# Building a minibinder for the arginine-rich face of Nannocystis AIM24: residue-by-residue notes

The target here is the protein Biogenesis AIM24 from Nannocystis, and the sequence shown may be only one domain of it. The binder is an 89-residue minibinder. Every structure and every binding effect below was computed, not measured in a laboratory, so whether any of these designs truly binds is unknown.

Target sequence: MSIAREYTRSLRKHLRCRAVWPPLLDVRPGDYGVFRGGVFVRVGHLTTDFGVPVVSEPGGRRAEKFQYHSEDALGFGGAADLAVGDAAAELRIGLSRRASFFVSVAELDVERLQSPRRIALGLREREDWPFLRYFVVGELFKGRDLLFYGSEEGEAGVTLRGEPSELLRFQQLGKLGGSIQISSTGDCRLQYRGSPEVTAAIGLNLFRIKRVGVDPLRYRAAVESTPAATLIAAREEEDDDALEHLGDDGDDDDRLDDDTRLA

Starting binder sequence: SLIEKIEEFEKVEDSVAIDPDDDDVLKLIKVTKSFLKLIIELDPDDKKKEFLEELDKIEDEIQENANENKIDKALDIIDSLGDYLFKNN

Co-folded model of the target and the binder:
Amino acid sequence: MSIAREYTRSLRKHLRCRAVWPPLLDVRPGDYGVFRGGVFVRVGHLTTDFGVPVVSEPGGRRAEKFQYHSEDALGFGGAADLAVGDAAAELRIGLSRRASFFVSVAELDVERLQSPRRIALGLREREDWPFLRYFVVGELFKGRDLLFYGSEEGEAGVTLRGEPSELLRFQQLGKLGGSIQISSTGDCRLQYRGSPEVTAAIGLNLFRIKRVGVDPLRYRAAVESTPAATLIAAREEEDDDALEHLGDDGDDDDRLDDDTRLA
Amino acid sequence: SLIEKIEEFEKVEDSVAIDPDDDDVLKLIKVTKSFLKLIIELDPDDKKKEFLEELDKIEDEIQENANENKIDKALDIIDSLGDYLFKNN
């Protein structure tokens, strides 16, 4: 099992989103792509490649912090040690198992695509949109002070050293103070640190565009009614039946969809 | 009734897994071929028969040696079939 797959599973479980992989990938609402090995791979952007206008809006604070250590069943605190010296303290995070990782981000906000239904309706009329394998980024979960450290083989560690008050703030809020110095030991092959002045996307939610039938309005009603009643009702509606939001429960190799909307 | 059958194609597309493996795609191809054979009986043309031949070919290729490119190609053939059915009905 890869670090990428374990990371996206942790985000699905705890934040109900999928991972932005690799960490620090520049991704925006209205990007589209495919799945490869359980990970979203960006192919392009709707405006650039299809001339579809994309507008995003703030979606609120998702969490004040997200911290996760793959080896710690109780979250962050169980596998990390805080040692206090004279004017400095030290926080140690072990990466001792294969495909182990640690992630921390502060002030996690949502950025949401406006009008995904209108976008979907516009794309449904195209003959060059791969309906079965393309997905569109509808939401991003963005935060500050991103840290991601991972070890494919294990026997690695990460140490944060700094003023005790700054390390405590990091534990409580995920914020990286200016005195904090970070080092790694052993086989810590994956190391990503976000810029302190720039937010980084760590998670995303996707949607899939459904193909429109012979008449888009008739098509919407056919999903839930008898054929005759469905045809009449479909003529009158233009809502989000052109969308399919990806489910958030379980491993994505089970092909589970719940009808829950995640936007 | 042809319109009703084209609307049923949407259910075939709705069954596609998010990250399908070779077994998922082989099942999808079989369902799509069964659907397409019925459409051909209702409204035969050479293009629909060509899609059936493409589906047979990619099914054999995936059964022999699957990879991501072949899986993508199978999904693209099915997408193109959907586009064709939509455009002509």

The starting design sat on the target with helix 1, the loop after it, and helix 4. The target surface beneath it was rich in arginine, with hydrophobic residues such as F35, L132, F135 and V212 in between. In helix 1 of the binder, I3 packed on V214 and E13 paired with R211. In the loop, the backbones of V16 and A17 hydrogen-bonded to R208, I18 lay against F35, F135 and L246, and the D19 side chain hydrogen-bonded to the backbone of G38.

Helix 4 was lined with acids: E68 and D72 faced R36, D72 and D76 faced R133, and D79 and D83 faced R211. Between and beyond them, L75 packed on R133, I78 on L132, and F86 on R211, V212 and G213. This design was the first reference. Each variant below is compared with the reference at that point, which changes only where stated.

## 1. D14S

The change D14S, in binder helix 1, was predicted to impair binding, so the reference stayed as it was. D14 made only slight contact with the target's K210. The serine touched R208, K210 and E244 just as lightly. The likely cost was the negative charge: serine is polar but neutral, and this part of the target is basic.

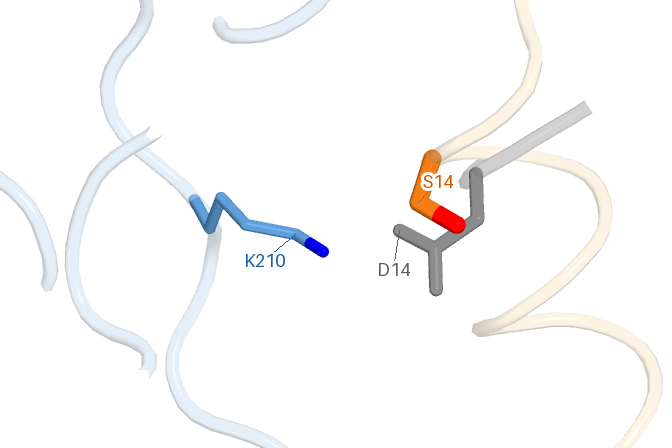
Close-up of D14S, with the old side chain in gray, the new one in orange and the target's K210 in blue. Each close-up shows one of several predicted models, with close polar atoms joined by dashes; a bond that most other predictions lack is treated as absent in the text.

## 2. L75G

Replacing leucine with glycine in the middle of binder helix 4, L75G, was predicted to destabilize the complex severely. The reference was kept. L75 had packed on the target's R133. The variant gave no reliably placed complex, so its contacts cannot be read. Glycine has no side chain to pack with and tends to loosen helices, and either effect could have contributed.

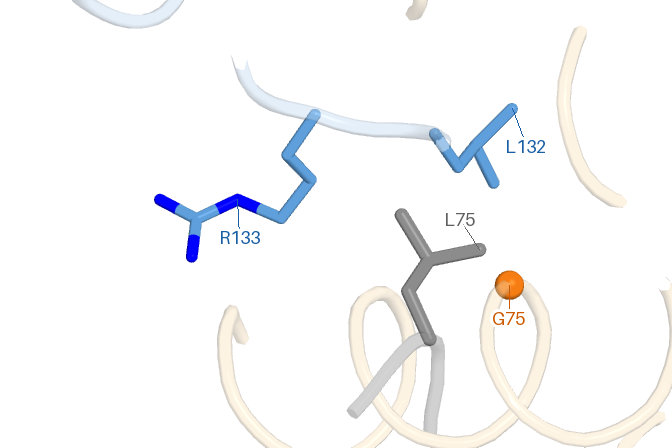
Close-up of L75G, with the target's L132 and R133.

## 3. L75I and F86E

This variant joined two changes in binder helix 4, L75I and F86E, and together they were predicted to impair binding. Neither was carried forward. I75 kept the packing on the target's R133 and added L132. At the far end of the helix, F86 had packed on R211, V212 and G213. E86 still lay against R211 and V212, its side chain hydrogen-bonded to the backbone of V212 and G213, and its own backbone reached R218.

The binder also shifted, and K87 came to rest on E127. The new hydrogen bonds evidently did not compensate. Loss of the aromatic ring at position 86 is a plausible reason, though the pair does not separate the two changes.

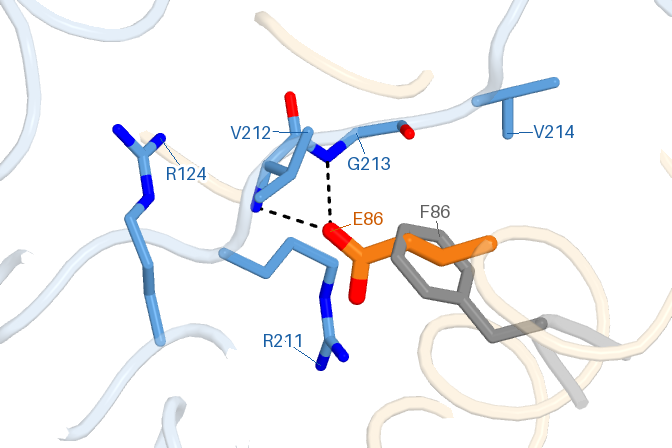
Close-up of F86E, with the target's R124, R211, V212, G213 and V214.

## 4. A17Y

A17Y, in the loop after binder helix 1, was predicted to destabilize the complex by a wide margin, and the reference did not move. A17 had used its backbone to hydrogen-bond to the target's R208. Y17 held no lasting contact with the target, the binder shifted, and F86 lost its packing on R211. The probable problem was size: a bulky aromatic side chain seems hard to fit where a small residue let the loop come close.

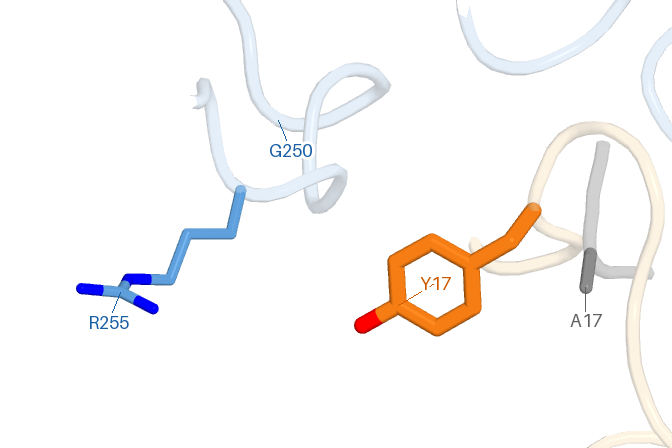
Close-up of A17Y, with the target's G250 and R255.

## 5. D14F and D76E

With D14F in binder helix 1 and D76E in helix 4, binding was predicted to be strongly impaired, so both changes were dropped. F14 packed on the target's I209 and K210, which D14 had hardly done. E76 kept the salt bridge to R133 and packed on it as well. As the binder shifted, however, neighboring D72 lost its own salt bridge and packing with R133.

D14F, like the serine tried before it, removed a negative charge beside basic residues, which may be part of the cost. The share owed to D76E cannot be told from this variant.

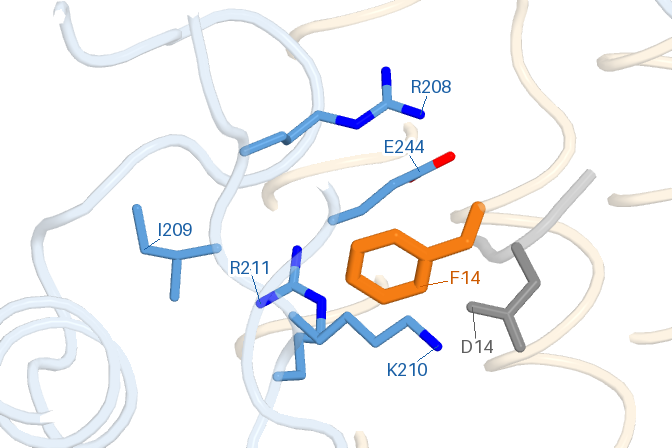
Close-up of D14F, with the target's R208, I209, K210, R211 and E244.

## 6. V16I and D79E

V16I in the loop and D79E in helix 4 each lengthened a binder side chain by one carbon while keeping its character. The pair was nonetheless predicted to impair binding, and the reference was retained. I16 still packed on the target's L132 and kept its backbone hydrogen bond to R208. E79 likewise kept the packing on P130, F131 and L132, the hydrogen bonds to the F131 and L132 backbone, and the backbone hydrogen bond and salt bridge to R211. The binder shifted, but these contacts do not explain the loss.

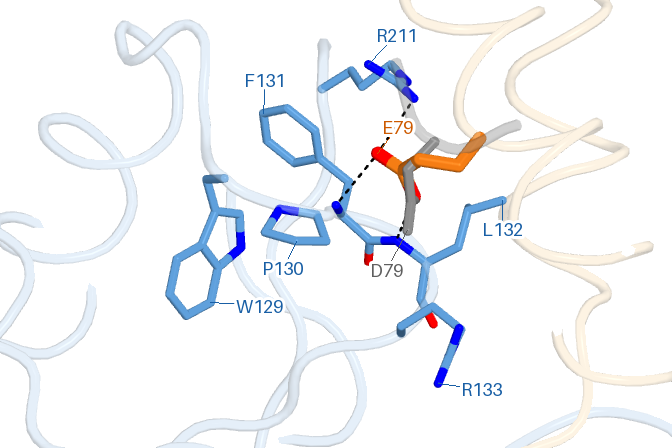
Close-up of D79E, with the target's W129, P130, F131, L132, R133 and R211.

## 7. E10A

Changing glutamate to alanine in binder helix 1, E10A, was predicted to destabilize the complex greatly, leaving the reference in place. The size of the effect is surprising, since E10 had only grazed the target's R211. The variant's complex could not be placed with confidence, so there are no new contacts to compare. One reasonable inference is that the negative charge helps hold helix 1 near a basic surface even without a close contact.

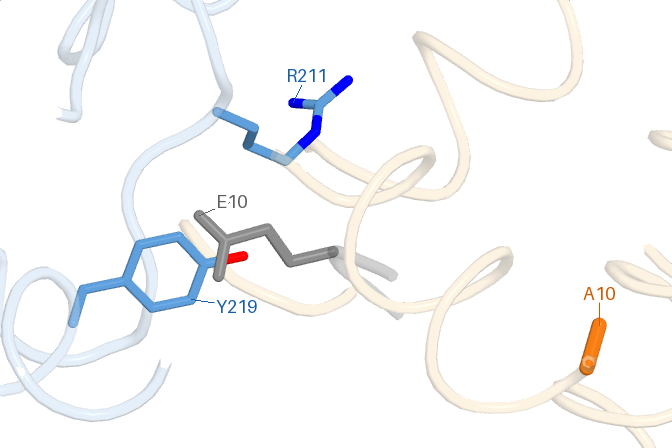
Close-up of E10A, the variant laid onto the earlier design's pose, with the target's R211 and Y219.

## 8. I3K and F86N

I3K, near the start of binder helix 1, was combined with F86N, near the end of helix 4, and the pair was predicted to impair binding. The reference was unchanged. I3 had packed on the target's V214, while K3 found no stable partner. N86 kept packing on G213 and its side chain hydrogen-bonded to the backbone of V212, but packing on R211 and V212 was gone.

The binder shifted, and K87 gained a salt bridge with E127. Both changes swapped a hydrophobic side chain for a polar one beside nonpolar target surface, which could account for the loss, but the two effects are not separated.

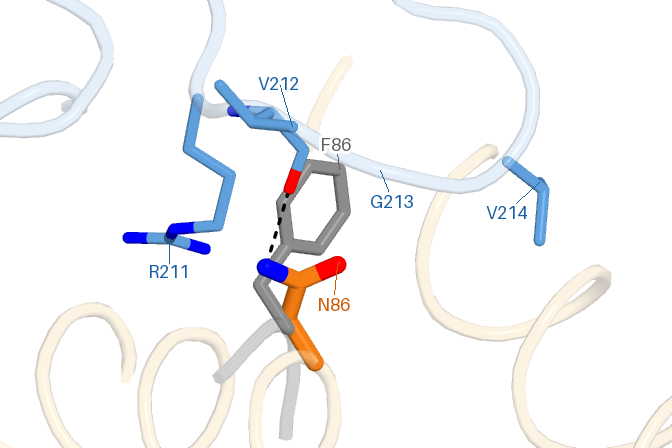
Close-up of F86N, with the target's R211, V212, G213 and V214.

## 9. A17P

A17P, in the loop after binder helix 1, was predicted to improve binding and became the new reference. P17 kept the backbone hydrogen bond to the target's R208 that A17 had made. The binder shifted, and the D14 backbone gained a hydrogen bond to R218. Proline is compact and rigid, so it may have held the loop in a suitable shape without the bulk of the tyrosine tried earlier.

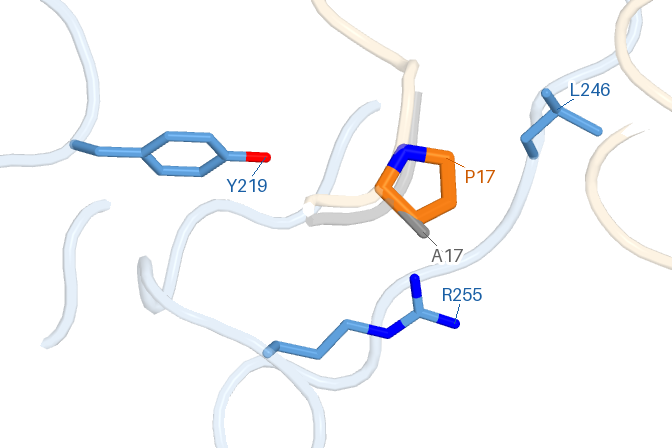
Close-up of A17P, the old binder laid onto the new pose, with the target's Y219, L246 and R255.

## 10. E68P and D79E

On the P17 background, E68P and D79E, both in binder helix 4, were together predicted to impair binding severely. The reference stayed with P17 alone. E68 had packed on the target's R36 and formed a salt bridge with it; P68 had no settled contact. E79 kept its packing and backbone hydrogen bonds but lost the salt bridge with R211.

Elsewhere, the D14 backbone lost R218, and E10 and F86 left V212, while I6 and F86 gained V214. Proline commonly disrupts helices, so E68P is a natural suspect, but the variant does not isolate it.

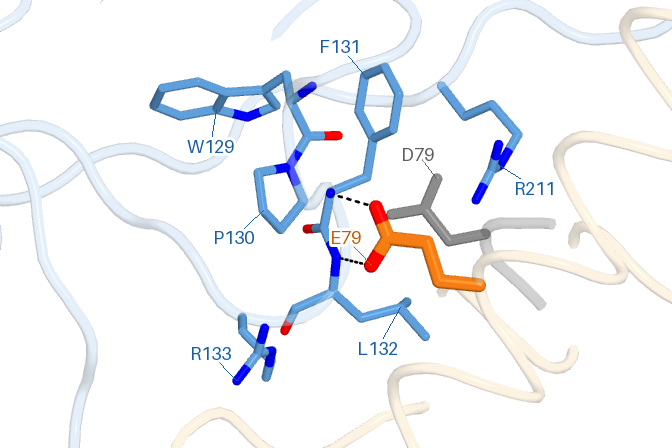
Close-up of D79E, with the target's W129, P130, F131, L132, R133 and R211.

## 11. I18E and L75I

I18E, in the loop, and L75I, in helix 4, were together predicted to stabilize the complex, and both were carried into the new reference. I18 had packed on the target's F35, F135 and Y219. E18 still packed on F35 and F135, and it added salt bridges with R18 and R220. I75 packed on L132 as well as on R133, where L75 had touched only R133.

The binder shifted too. An acid between arginines is a sensible match for charge, yet the credit cannot be divided between the two changes.

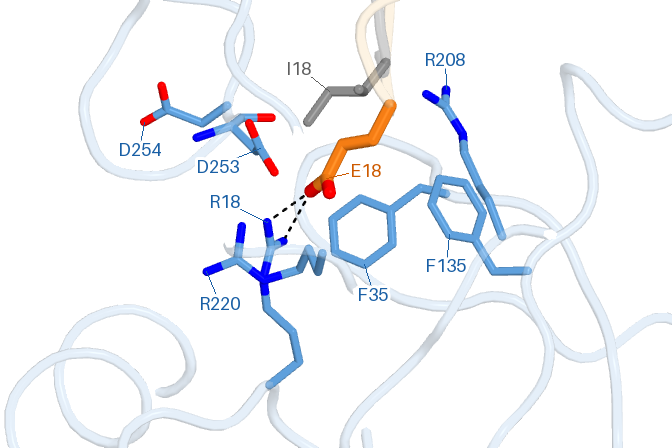
Close-up of I18E, with the target's R18, F35, F135, R208, R220, D253 and D254.

## 12. D83W

D83W, toward the end of binder helix 4, was predicted to leave binding about where it was, and the reference kept D83. The aspartate had made a salt bridge with the target's R211. W83 instead packed broadly on E125, R126, E127, F131 and R211.

With a shift of the binder, E10 exchanged its salt bridge with K210 for one with R211 and moved from V212 to G213, I6 gained V214, and the D79 backbone lost R211. New aromatic packing may simply have offset the lost charge pairing.

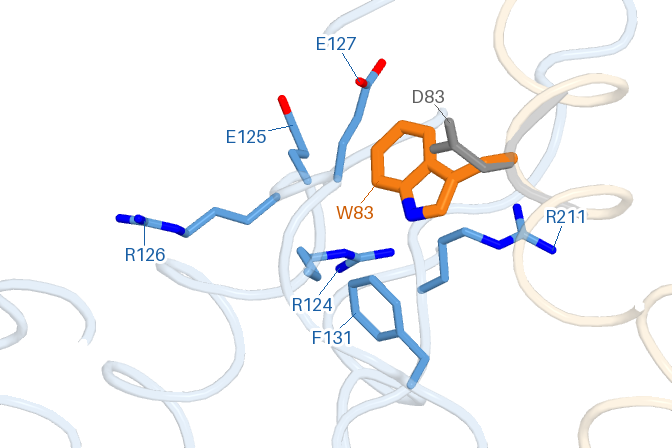
Close-up of D83W, the old binder laid onto the new pose, with the target's R124, E125, R126, E127, F131 and R211.

## 13. N89Q

At the last residue of the binder, N89Q was predicted to make no real difference to binding, and the reference was kept. Neither N89 nor Q89 held a lasting contact with the target, although the binder shifted. A neutral result fits a similar polar side chain at a free end.

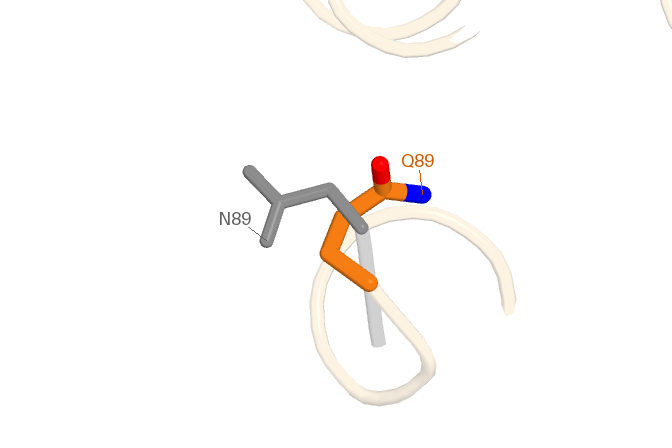
Close-up of N89Q, with no target residue close enough to be drawn.

## 14. D19K and G82Q

D19K, in the loop, together with G82Q, in helix 4, was predicted to destabilize the complex drastically. The reference did not change. D19 had packed on the target's F35 and R36, and its side chain had hydrogen-bonded to the backbone of G37 and G38. G82 had merely brushed R211.

No dependable placement came out for the variant, so the new contacts are unknown. Lysine beside R36 would set like charges against each other, a likely contributor, but G82Q was never tested apart from it.

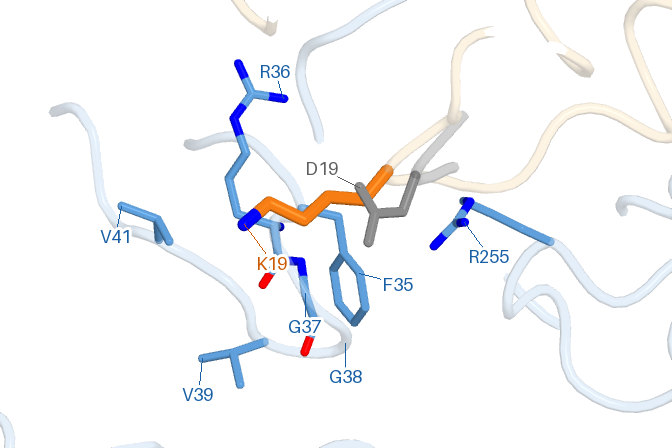
Close-up of D19K, the variant laid onto the earlier design's pose, with the target's F35, R36, G37, G38, V39, V41 and R255.

## 15. V16L and D83W

V16L, in the loop, was paired with D83W, in helix 4, and the combination was predicted to impair binding heavily, so the reference stood. L16 kept the backbone hydrogen bond to the target's R208 but lost V16's packing on L132, and I78 left L132 as well. W83 packed on E125, R126 and E127 and hydrogen-bonded to E127.

E10 lost K210 and V212, while L2 gained Y219 and I3 gained P216 and L231. Since D83W alone had been neutral, the loss points to V16L or to the combination, perhaps because the larger leucine fits poorly there.

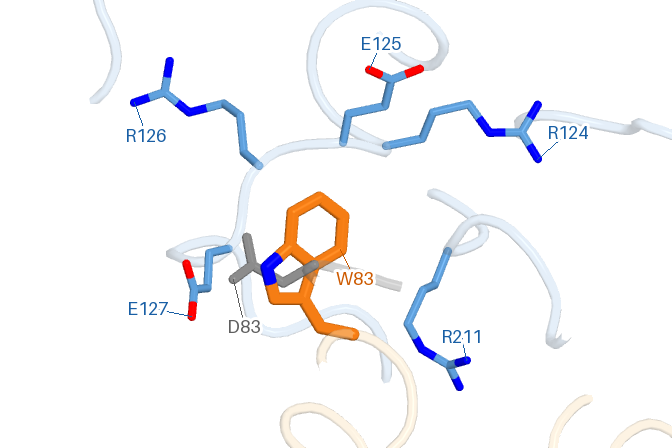
Close-up of D83W, with the target's R124, E125, R126, E127 and R211.

## 16. E68Y

E68Y, at the start of the binder's helix 4 contact surface, was predicted to have almost no effect on binding, and the reference was retained. In this reference, E68 only skimmed the target's R36, while Y68 packed on it and the binder shifted. An aromatic ring can lie well against arginine, which may be why losing the acid cost nothing noticeable.

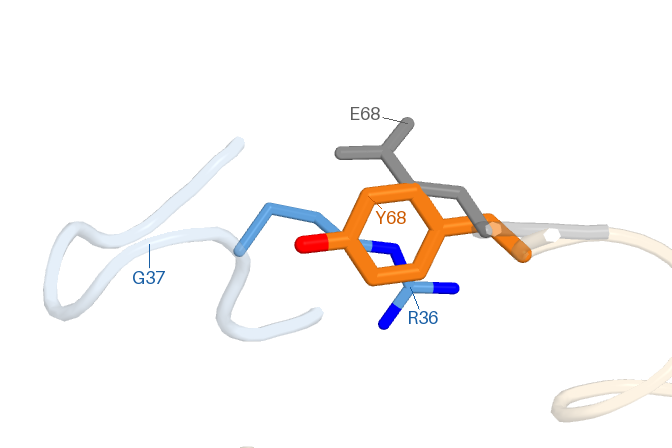
Close-up of E68Y, with the target's R36 and G37.

## The final design and what this target wants

The best design overall was the last reference, which carries A17P, I18E and L75I. It was predicted to bind better than the starting design, and its modelled interface was confident.

Final binder sequence: SLIEKIEEFEKVEDSVPEDPDDDDVLKLIKVTKSFLKLIIELDPDDKKKEFLEELDKIEDEIQENANENKIDKAIDIIDSLGDYLFKNN

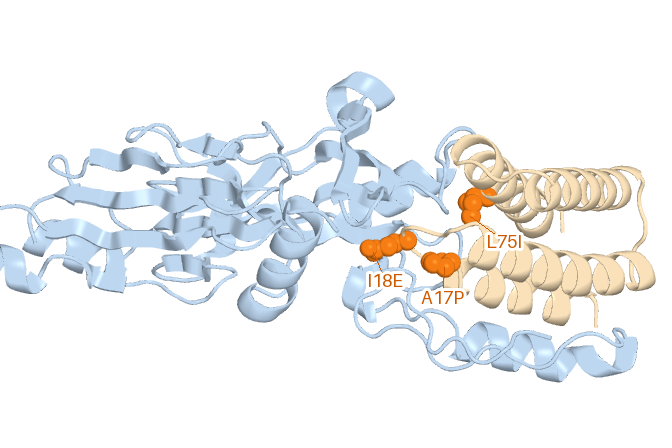
The whole final complex, with the target in pale blue, the binder in pale orange, and the side chains that differ from the start as orange spheres.

The predictions favor an acidic binder with a few well-placed hydrophobic residues. In helix 1, positions 10 and 14 are best left acidic: E10A was very costly, and both replacements of D14 did worse, though one came with a second change. E13 pairs with the target's R211 but was never varied.

In the loop, position 16 seems to want valine, since isoleucine and leucine both appeared in losing pairs. Position 17 wants something compact, with proline favored over alanine and tyrosine to be avoided. Glutamate at 18 suits R18 and R220, although its benefit was seen only alongside L75I. D19 is best kept, with lysine there a probable mistake.

On helix 4, D72, D76 and D79 answer R36, R133 and R211, and even the mild step from D79 to glutamate appeared only in losing pairs. Position 75 needs a branched hydrophobic side chain, leucine or isoleucine, and not glycine. F86 is best left aromatic, as both polar replacements sat in losing pairs. Positions 68 and 83 are more forgiving, since each accepted an aromatic residue without a predicted loss, but proline at 68 is a risk. The chain's end at 89 appears to matter little.